# Tuning an antibody against a bacterial Tudor domain

The starting design is an antibody Fv that sits across the strands of its target, the hypervirulence associated protein TUDOR domain-containing protein from Actinomycetes. None of these binders has been made or tested, and both the structures and the binding effects are predictions.

Target: MAITQHDTVQWNTSQGTTEGTAVEKRTSDFTFEGQQFRASSDDPYWIVESDKTGSRAAHKESSLTKK

Starting design: VH: QVQLVQSGAEVKKPGASVKVSCKASGYTFNVPRINWVRQAPGQGLEWMGWINPYSGKTNYAQKVQGRVTMTADTSTSTAYMDLRSLRSDDTAVYYCARPVYLPDGGFRAVWGQGTTVTVSS VL: DIVMTQTPLSLSVTPGQPASISCKSSQSLEDEFGHILLYWYLQKPGQPPQLLIYKVSNRASGVPDRFSGSGSGTDFTLKISRVEAEDVGIYYCMQTGNKPRTFGQGTKVEIK

In silico complex, binder last:
Amino acid sequence: MAITQHDTVQWNTSQGTTEGTAVEKRTSDFTFEGQQFRASSDDPYWIVESDKTGSRAAHKESSLTKK
Amino acid sequence: QVQLVQSGAEVKKPGASVKVSCKASGYTFNVPRINWVRQAPGQGLEWMGWINPYSGKTNYAQKVQGRVTMTADTSTSTAYMDLRSLRSDDTAVYYCARPVYLPDGGFRAVWGQGTTVTVSS
Amino acid sequence: DIVMTQTPLSLSVTPGQPASISCKSSQSLEDEFGHILLYWYLQKPGQPPQLLIYKVSNRASGVPDRFSGSGSGTDFTLKISRVEAEDVGIYYCMQTGNKPRTFGQGTKVEIK
Repeated sequence: MAITQHDTVQWNTSQGTTEGTAVEKRTSDFTFEGQQFRASSDDPYWIVESDKTGSRAAHKESSLTKK
Repeated sequence: QVQLVQSGAEVKKPGASVKVSCKASGYTFNVPRINWVRQAPGQGLEWMGWINPYSGKTNYAQKVQGRVTMTADTSTSTAYMDLRSLRSDDTAVYYCARPVYLPDGGFRAVWGQGTTVTVSS
Repeated sequence: DIVMTQTPLSLSVTPGQPASISCKSSQSLEDEFGHILLYWYLQKPGQPPQLLIYKVSNRASGVPDRFSGSGSGTDFTLKISRVEAEDVGIYYCMQTGNKPRTFGQGTKVEIK
């Protein structure tokens, strides 16, 4: 299923599956919080926001599960 | 520039309710969450909770759980914090705050100017 | 709740001299992404707080490079390499690693 902005998504961490919100899709190279990410239309990223902490990270769309 | 403008000062009696507004301007697409923080006179900062204005999801500090409701209206870019059953120890300046993520990868926070709520007999 | 302990609670500094503020957390502030969720704020007299440092050591946009943050484990430090008159106010550390978000007691910085 396609992920859209504001969807609830899940991803895996070293401490198990966690849940948050898909905030913004990125389809070209970008910088987030001082780190470089290589994205493309074929391999997009999402900025996600953790429900637990409010912390944000960039994750490949392929690593996210729409809930 | 993102700005947060809050409603004016309130004087309330114990047992009343107060609803503080927080209007955003210069809105950006990447910020869904609004935090509320309060500061009693001469005291430090105390987090009250947050709201995601798109989903309506909220998270409240245990100390105010059951007495607070946070809402948002995306059409007016305004968040609200409603605190009920007021007590004298609710006297504080109430702030709304949000992160701002800049296009160059930078980060900053924006805080409203604060709303003084005084609860006295 | 995570308790954030600042020392000192008050600091009087000669203009142009360095200042250092310590913040200790009662438990780990590491999130599920491996980031340490420790932040520093300055509240100038009569103003709302302003963010100085996020995630231990990253300066917020527009913050002068005389401000720096460091730390590991549960021990964190904010340094001001040369204190200026505009730096007076109350400095707070804050954690977002667990709910509720909590602040240190504050460190009041004054010019002597």

Numbering runs sequentially along each chain and follows no antibody scheme. Heavy Arg33 and Lys57 form salt bridges with target Glu49 and Asp51, respectively. On the light chain, CDR-L1 lies over target Trp11, Thr13 and Ser55, while light Lys55 pairs with target Glu33. Each variant is built on the working design, the best so far, and its substitutions carry forward only if it outperforms that design.

## 1. Heavy N30E + heavy R33T

In CDR-H1, the backbone of heavy Asn30 hydrogen-bonds to target Arg56, while heavy Arg33 engages target Glu49, Gly54 and the Ser50 backbone. The variant matches the working design in silico. Heavy Glu30 grazes target His6, and heavy Thr33 hydrogen-bonds to target Glu49, perhaps offsetting the lost salt bridge.

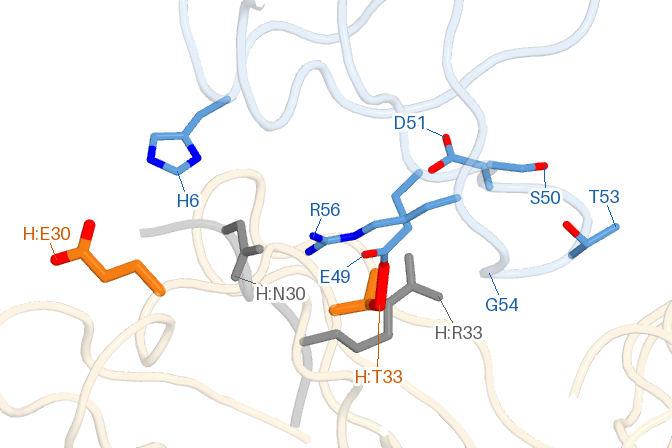
Heavy N30E + R33T near target His6, Glu49 and Arg56, with old side chains gray, new ones orange and target residues blue. In every panel, a dashed line is a polar contact in that particular model; only those that persist from model to model count as bonds in the text.

## 2. Light E32R + light L37N

In CDR-L1, light Glu32 rests against target Thr13 and hydrogen-bonds to Ser50, while light Leu37 covers target Thr53 and Ser55. This pair underperforms badly in silico and cannot be placed reliably on the target. The charge reversal, the loss of a hydrophobic contact, or both could be responsible.

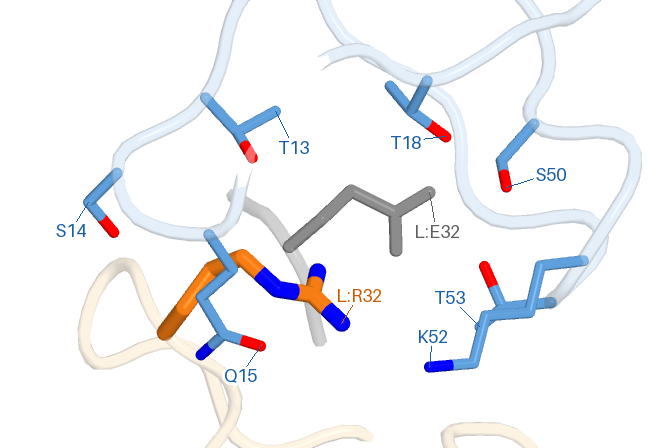
Light E32R, overlaid on the earlier pose, near target Thr13, Ser50 and Lys52.

## 3. Heavy R33L + light Y54K

Heavy Arg33 pairs with target Glu49, and light Tyr54, in the framework, brushes target Glu33. Computed performance holds level. Heavy Leu33 leans on target Glu49, and light Lys54 forms a salt bridge with target Glu33, so one charge pair may compensate for another.

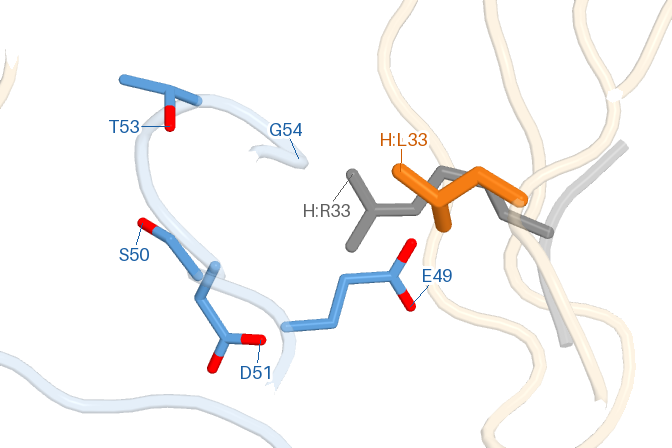
Heavy R33L beside target Glu49, Ser50 and Gly54.

## 4. Light D31I

Light Asp31 hydrogen-bonds to target Ser55. Isoleucine makes little difference in silico. It finds no lasting contact, but light Glu30 gains a salt bridge to target Lys52 and light Glu32 shifts from target Thr13 to Thr53, suggesting that the loop can adjust.

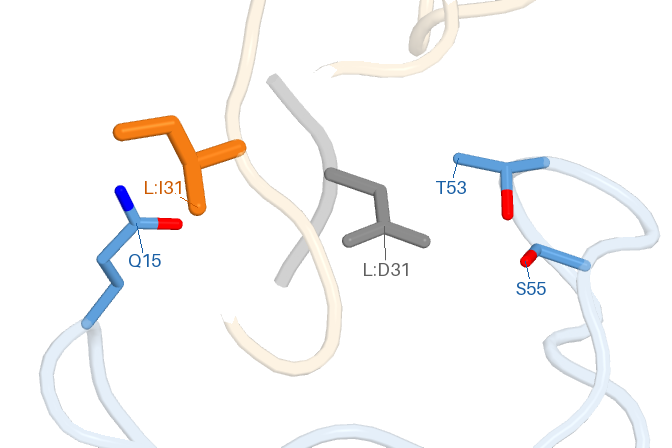
Light D31I near target Gln15, Thr53 and Ser55.

## 5. Light F33V

The ring of light Phe33, in CDR-L1, lies against target Trp11, Ser55 and Ala57. The variant roughly ties with the working design. Valine loses those contacts, and light Leu37 leaves target Ser55, which suggests that the ring contributes little overall.

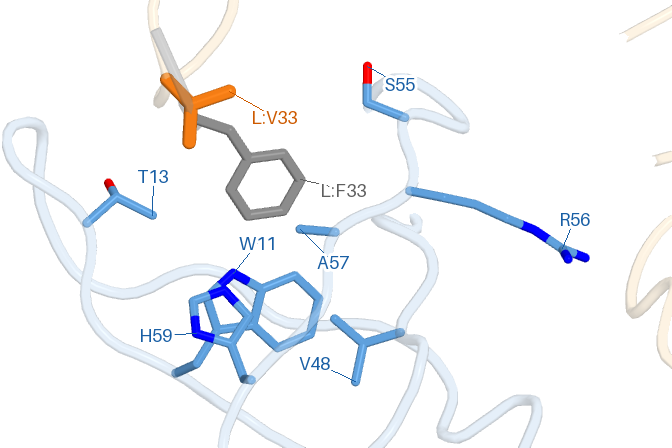
Light F33V facing target Trp11, Ser55 and Ala57.

## 6. Heavy P32R

Heavy Pro32 sits against target Val23. Arginine here underperforms in silico, leaving the binding pose uncertain. A long, charged side chain may suit this hydrophobic contact poorly, or CDR-H1 may need proline's rigidity.

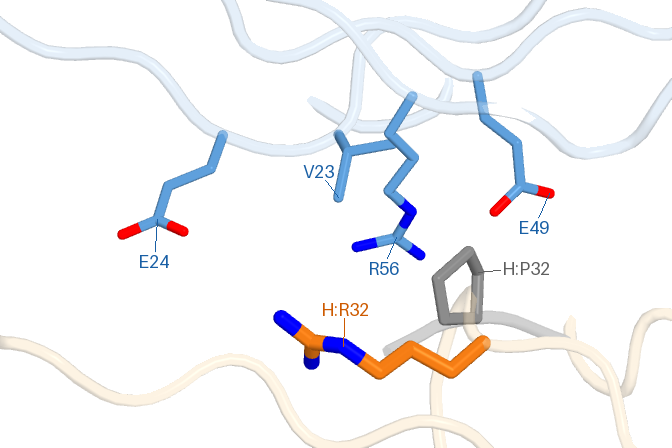
Heavy P32R near target Val23, Glu49 and Arg56.

## 7. Light E32F + light L37K

Light Glu32 contacts target Thr13 and Ser50, and light Leu37 meets target Thr53 and Ser55. In silico, the variant underperforms by a wide margin. No dependable pose emerges, so losing the acid and introducing a charge in place of leucine both remain possible causes.

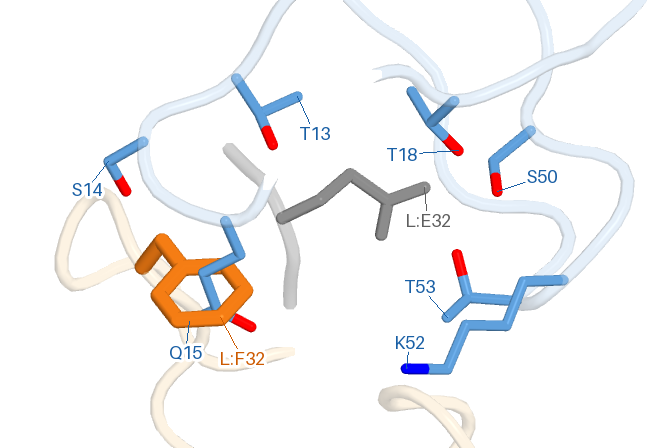
Light E32F, overlaid on the earlier pose, near target Thr13, Ser50 and Lys52.

## 8. Heavy K57S

Heavy Lys57, in CDR-H2, forms a salt bridge with target Asp51. The computed result is essentially unchanged. Serine makes no persistent contact, but a new backbone hydrogen bond between heavy Asp104 and target Glu33 may make up the difference.

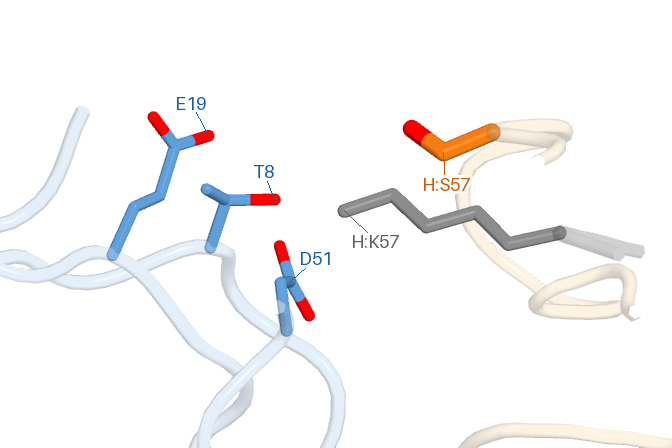
Heavy K57S near target Thr8, Glu19 and Asp51.

## 9. Heavy V31L + heavy Y54F

Heavy Val31 skims target Arg56, while heavy Tyr54, in CDR-H2, rests on target His6. This variant keeps pace with the working design. Heavy Leu31 brushes target Gln5, His6 and Val23, and heavy Phe54 retains the histidine contact, so the tyrosine hydroxyl looks dispensable.

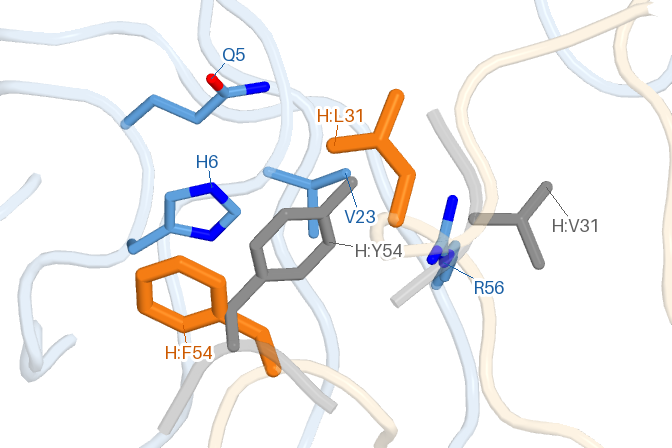
Heavy V31L + Y54F around target Gln5, His6 and Val23.

## 10. Light L37H + light K99P

Light Leu37 covers target Thr53 and Ser55, whereas light Lys99, in CDR-L3, has no regular partner. The outcome is a draw in silico. Histidine keeps only the Ser55 contact and proline settles against target Lys52, possibly balancing a loss with a gain.

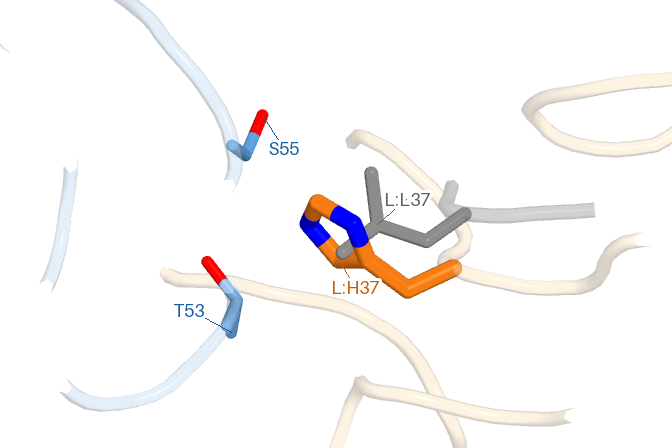
Light L37H beside target Thr53 and Ser55.

## 11. Light R101Y

Light Arg101, in CDR-L3, only just reaches target Thr53 and Gly54. Tyrosine outperforms it in silico and joins the working design. It hydrogen-bonds to the backbone of target Lys52, while light Asn98 gains contact with that lysine and light His35 bonds to target Glu33. The new bonds probably help, as may removing a positive charge near the lysine.

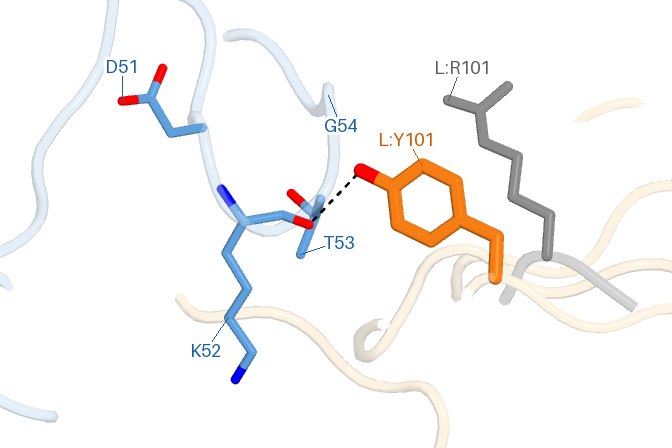
Light R101Y beside target Lys52, Thr53 and Gly54.

## 12. Heavy Y54V + light G97M

Heavy Tyr54 leans on target His6, and light Gly97 grazes target Lys52 and Thr53. Predicted performance stays about the same. Both replacements keep similar contacts. Light Asn98 gains a hydrogen bond to target Lys52 as heavy Asn52 loses one to target Thr21, plausibly an even trade.

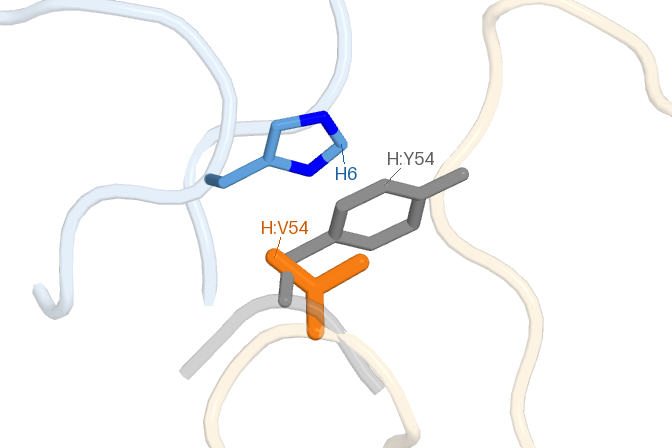
Heavy Y54V next to target His6.

## 13. Light E32Y + light L37Y

Light Glu32 meets target Thr13 and Ser50, with light Leu37 against target Thr53 and Ser55. The paired tyrosines underperform in silico. Light Tyr32 contacts target Thr13 and Ser14 without the Ser50 bond, and light Tyr37 keeps leucine's partners. Nearby, light Asp31 loses its bond to target Ser55, and light Phe33 leaves target Trp11 and Ser55. The added bulk may displace the loop.

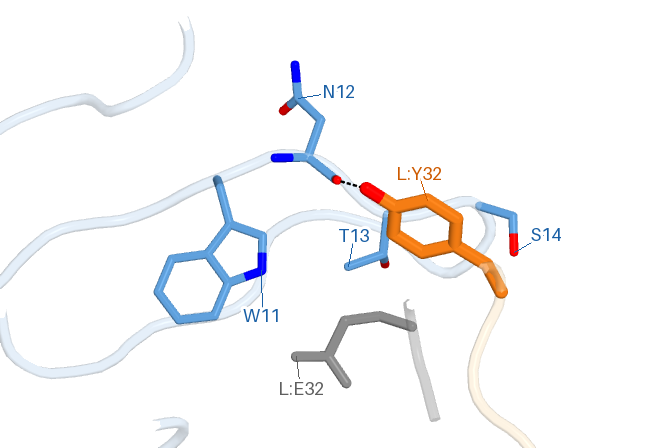
Light E32Y near target Trp11, Thr13 and Ser14, with the old binder overlaid on the new pose.

## 14. Heavy N52S + heavy Y54R

Heavy Asn52 hydrogen-bonds to target Thr21, and heavy Tyr54 touches target His6. Against the working design, this variant underperforms in silico. Arginine keeps the histidine contact, but serine has no stable partner. Heavy Trp50 also leaves target Asp51, and heavy Lys57 loses a salt bridge with target Glu19. CDR-H2 seems to loosen, though neither substitution can be blamed alone.

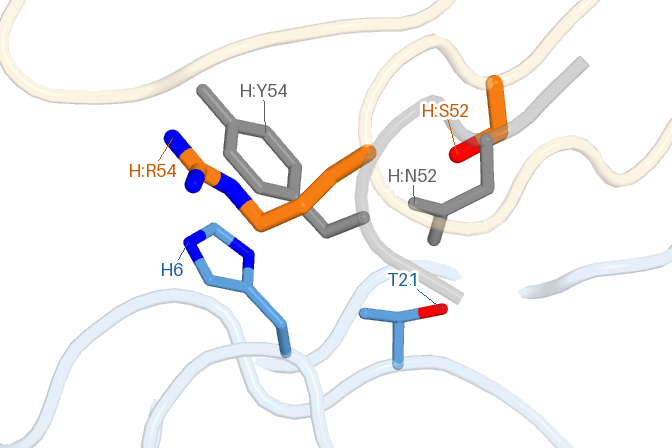
Heavy N52S + Y54R near target His6 and Thr21.

## 15. Light F33E

In the working design, light Phe33 lies against target Trp11, Ser55, Arg56 and Ala57. The glutamate variant outperforms in silico and is carried forward. Light Glu33 hydrogen-bonds to target Trp11 and His59 while still touching Ala57. Light Glu32 gains a salt bridge to target Lys52, although light Asp31 loses its bond to target Ser55. Tryptophan and histidine rings can donate hydrogen bonds, which may explain why a carboxylate helps where valine makes no difference.

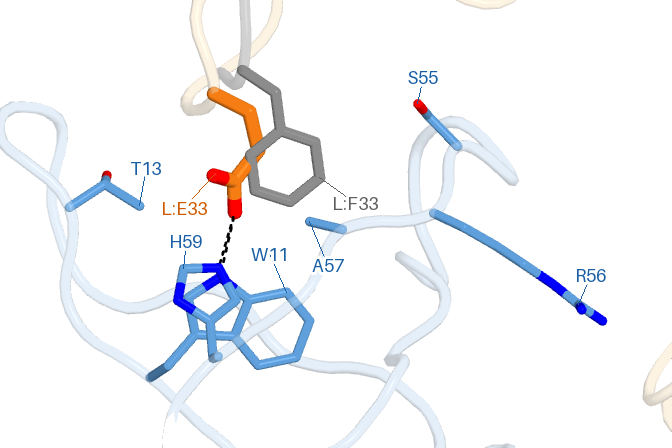
Light F33E facing target Trp11, Ala57 and His59.

## 16. Heavy V100I + light G97V

Heavy Val100, in CDR-H3, has no consistent target contact, and light Gly97 skims target Lys52 and Thr53. Together the substitutions outperform in silico, and both are kept. Their own contacts hardly change. Light Asn98 gains a hydrogen bond to target Lys52 while other CDR-L3 contacts fall away, so the contacts offer no clear explanation.

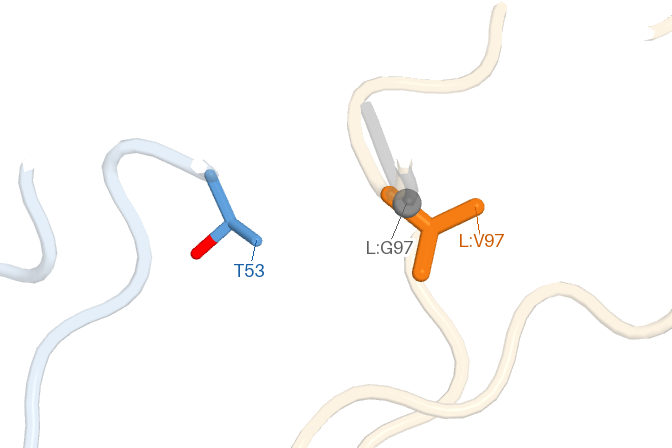
Light G97V beside target Thr53.

## 17. Heavy P99R + light K99P

Neither heavy Pro99, in CDR-H3, nor light Lys99 holds a lasting contact with the target. The variant outperforms in silico and becomes the working design. Heavy Arg99 hydrogen-bonds to the backbone of target Gly54, and light Pro99 rests against target Lys52. These additions may outweigh contacts lost by heavy Lys57 and light Lys55, but no variant isolates either substitution.

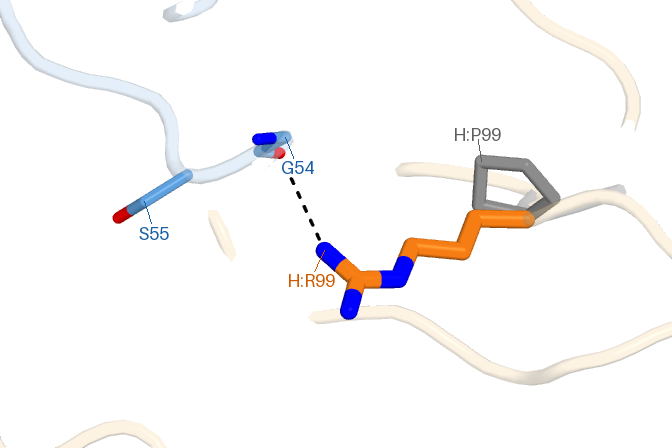
Heavy P99R near target Gly54 and Ser55.

## What this target wants

Variant 17 is the best overall, combining heavy P99R + V100I with light F33E + G97V + K99P + R101Y. It far outperforms the starting design in silico, and its interface is predicted with confidence.

Final design: VH: QVQLVQSGAEVKKPGASVKVSCKASGYTFNVPRINWVRQAPGQGLEWMGWINPYSGKTNYAQKVQGRVTMTADTSTSTAYMDLRSLRSDDTAVYYCARRIYLPDGGFRAVWGQGTTVTVSS VL: DIVMTQTPLSLSVTPGQPASISCKSSQSLEDEEGHILLYWYLQKPGQPPQLLIYKVSNRASGVPDRFSGSGSGTDFTLKISRVEAEDVGIYYCMQTVNPPYTFGQGTKVEIK

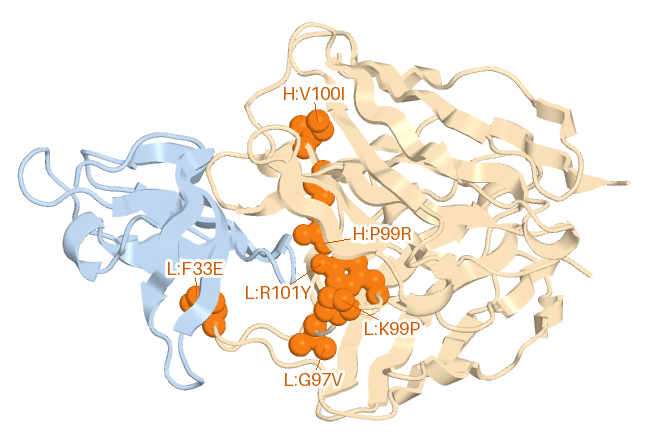
The final complex, with the target pale blue, the binder pale orange and side chains that differ from the start as orange spheres.

The predictions favor a binder that surrounds the target stretch from Glu49 to Ser55 and hydrogen-bonds to its backbone. Light Tyr101 is the clearest example, joined by light Thr96 and heavy Arg33, Arg99 and Tyr101. Light Leu37 and Pro99 add nonpolar contacts along the same stretch. Facing target Trp11 and His59, light position 33 does best with glutamate, a hydrogen-bond acceptor.

Heavy Arg33 and Lys57 complement the target's acids, though each can be replaced without a clear predicted cost. Heavy position 54 accommodates aromatic or smaller hydrophobic side chains against target His6.

The predictions disfavor arginine in place of heavy Pro32, as well as heavy N52S + Y54R. Above all, they favor keeping the acidic light Glu32 alongside the hydrophobic light Leu37, since every variant that replaces both underperforms in silico.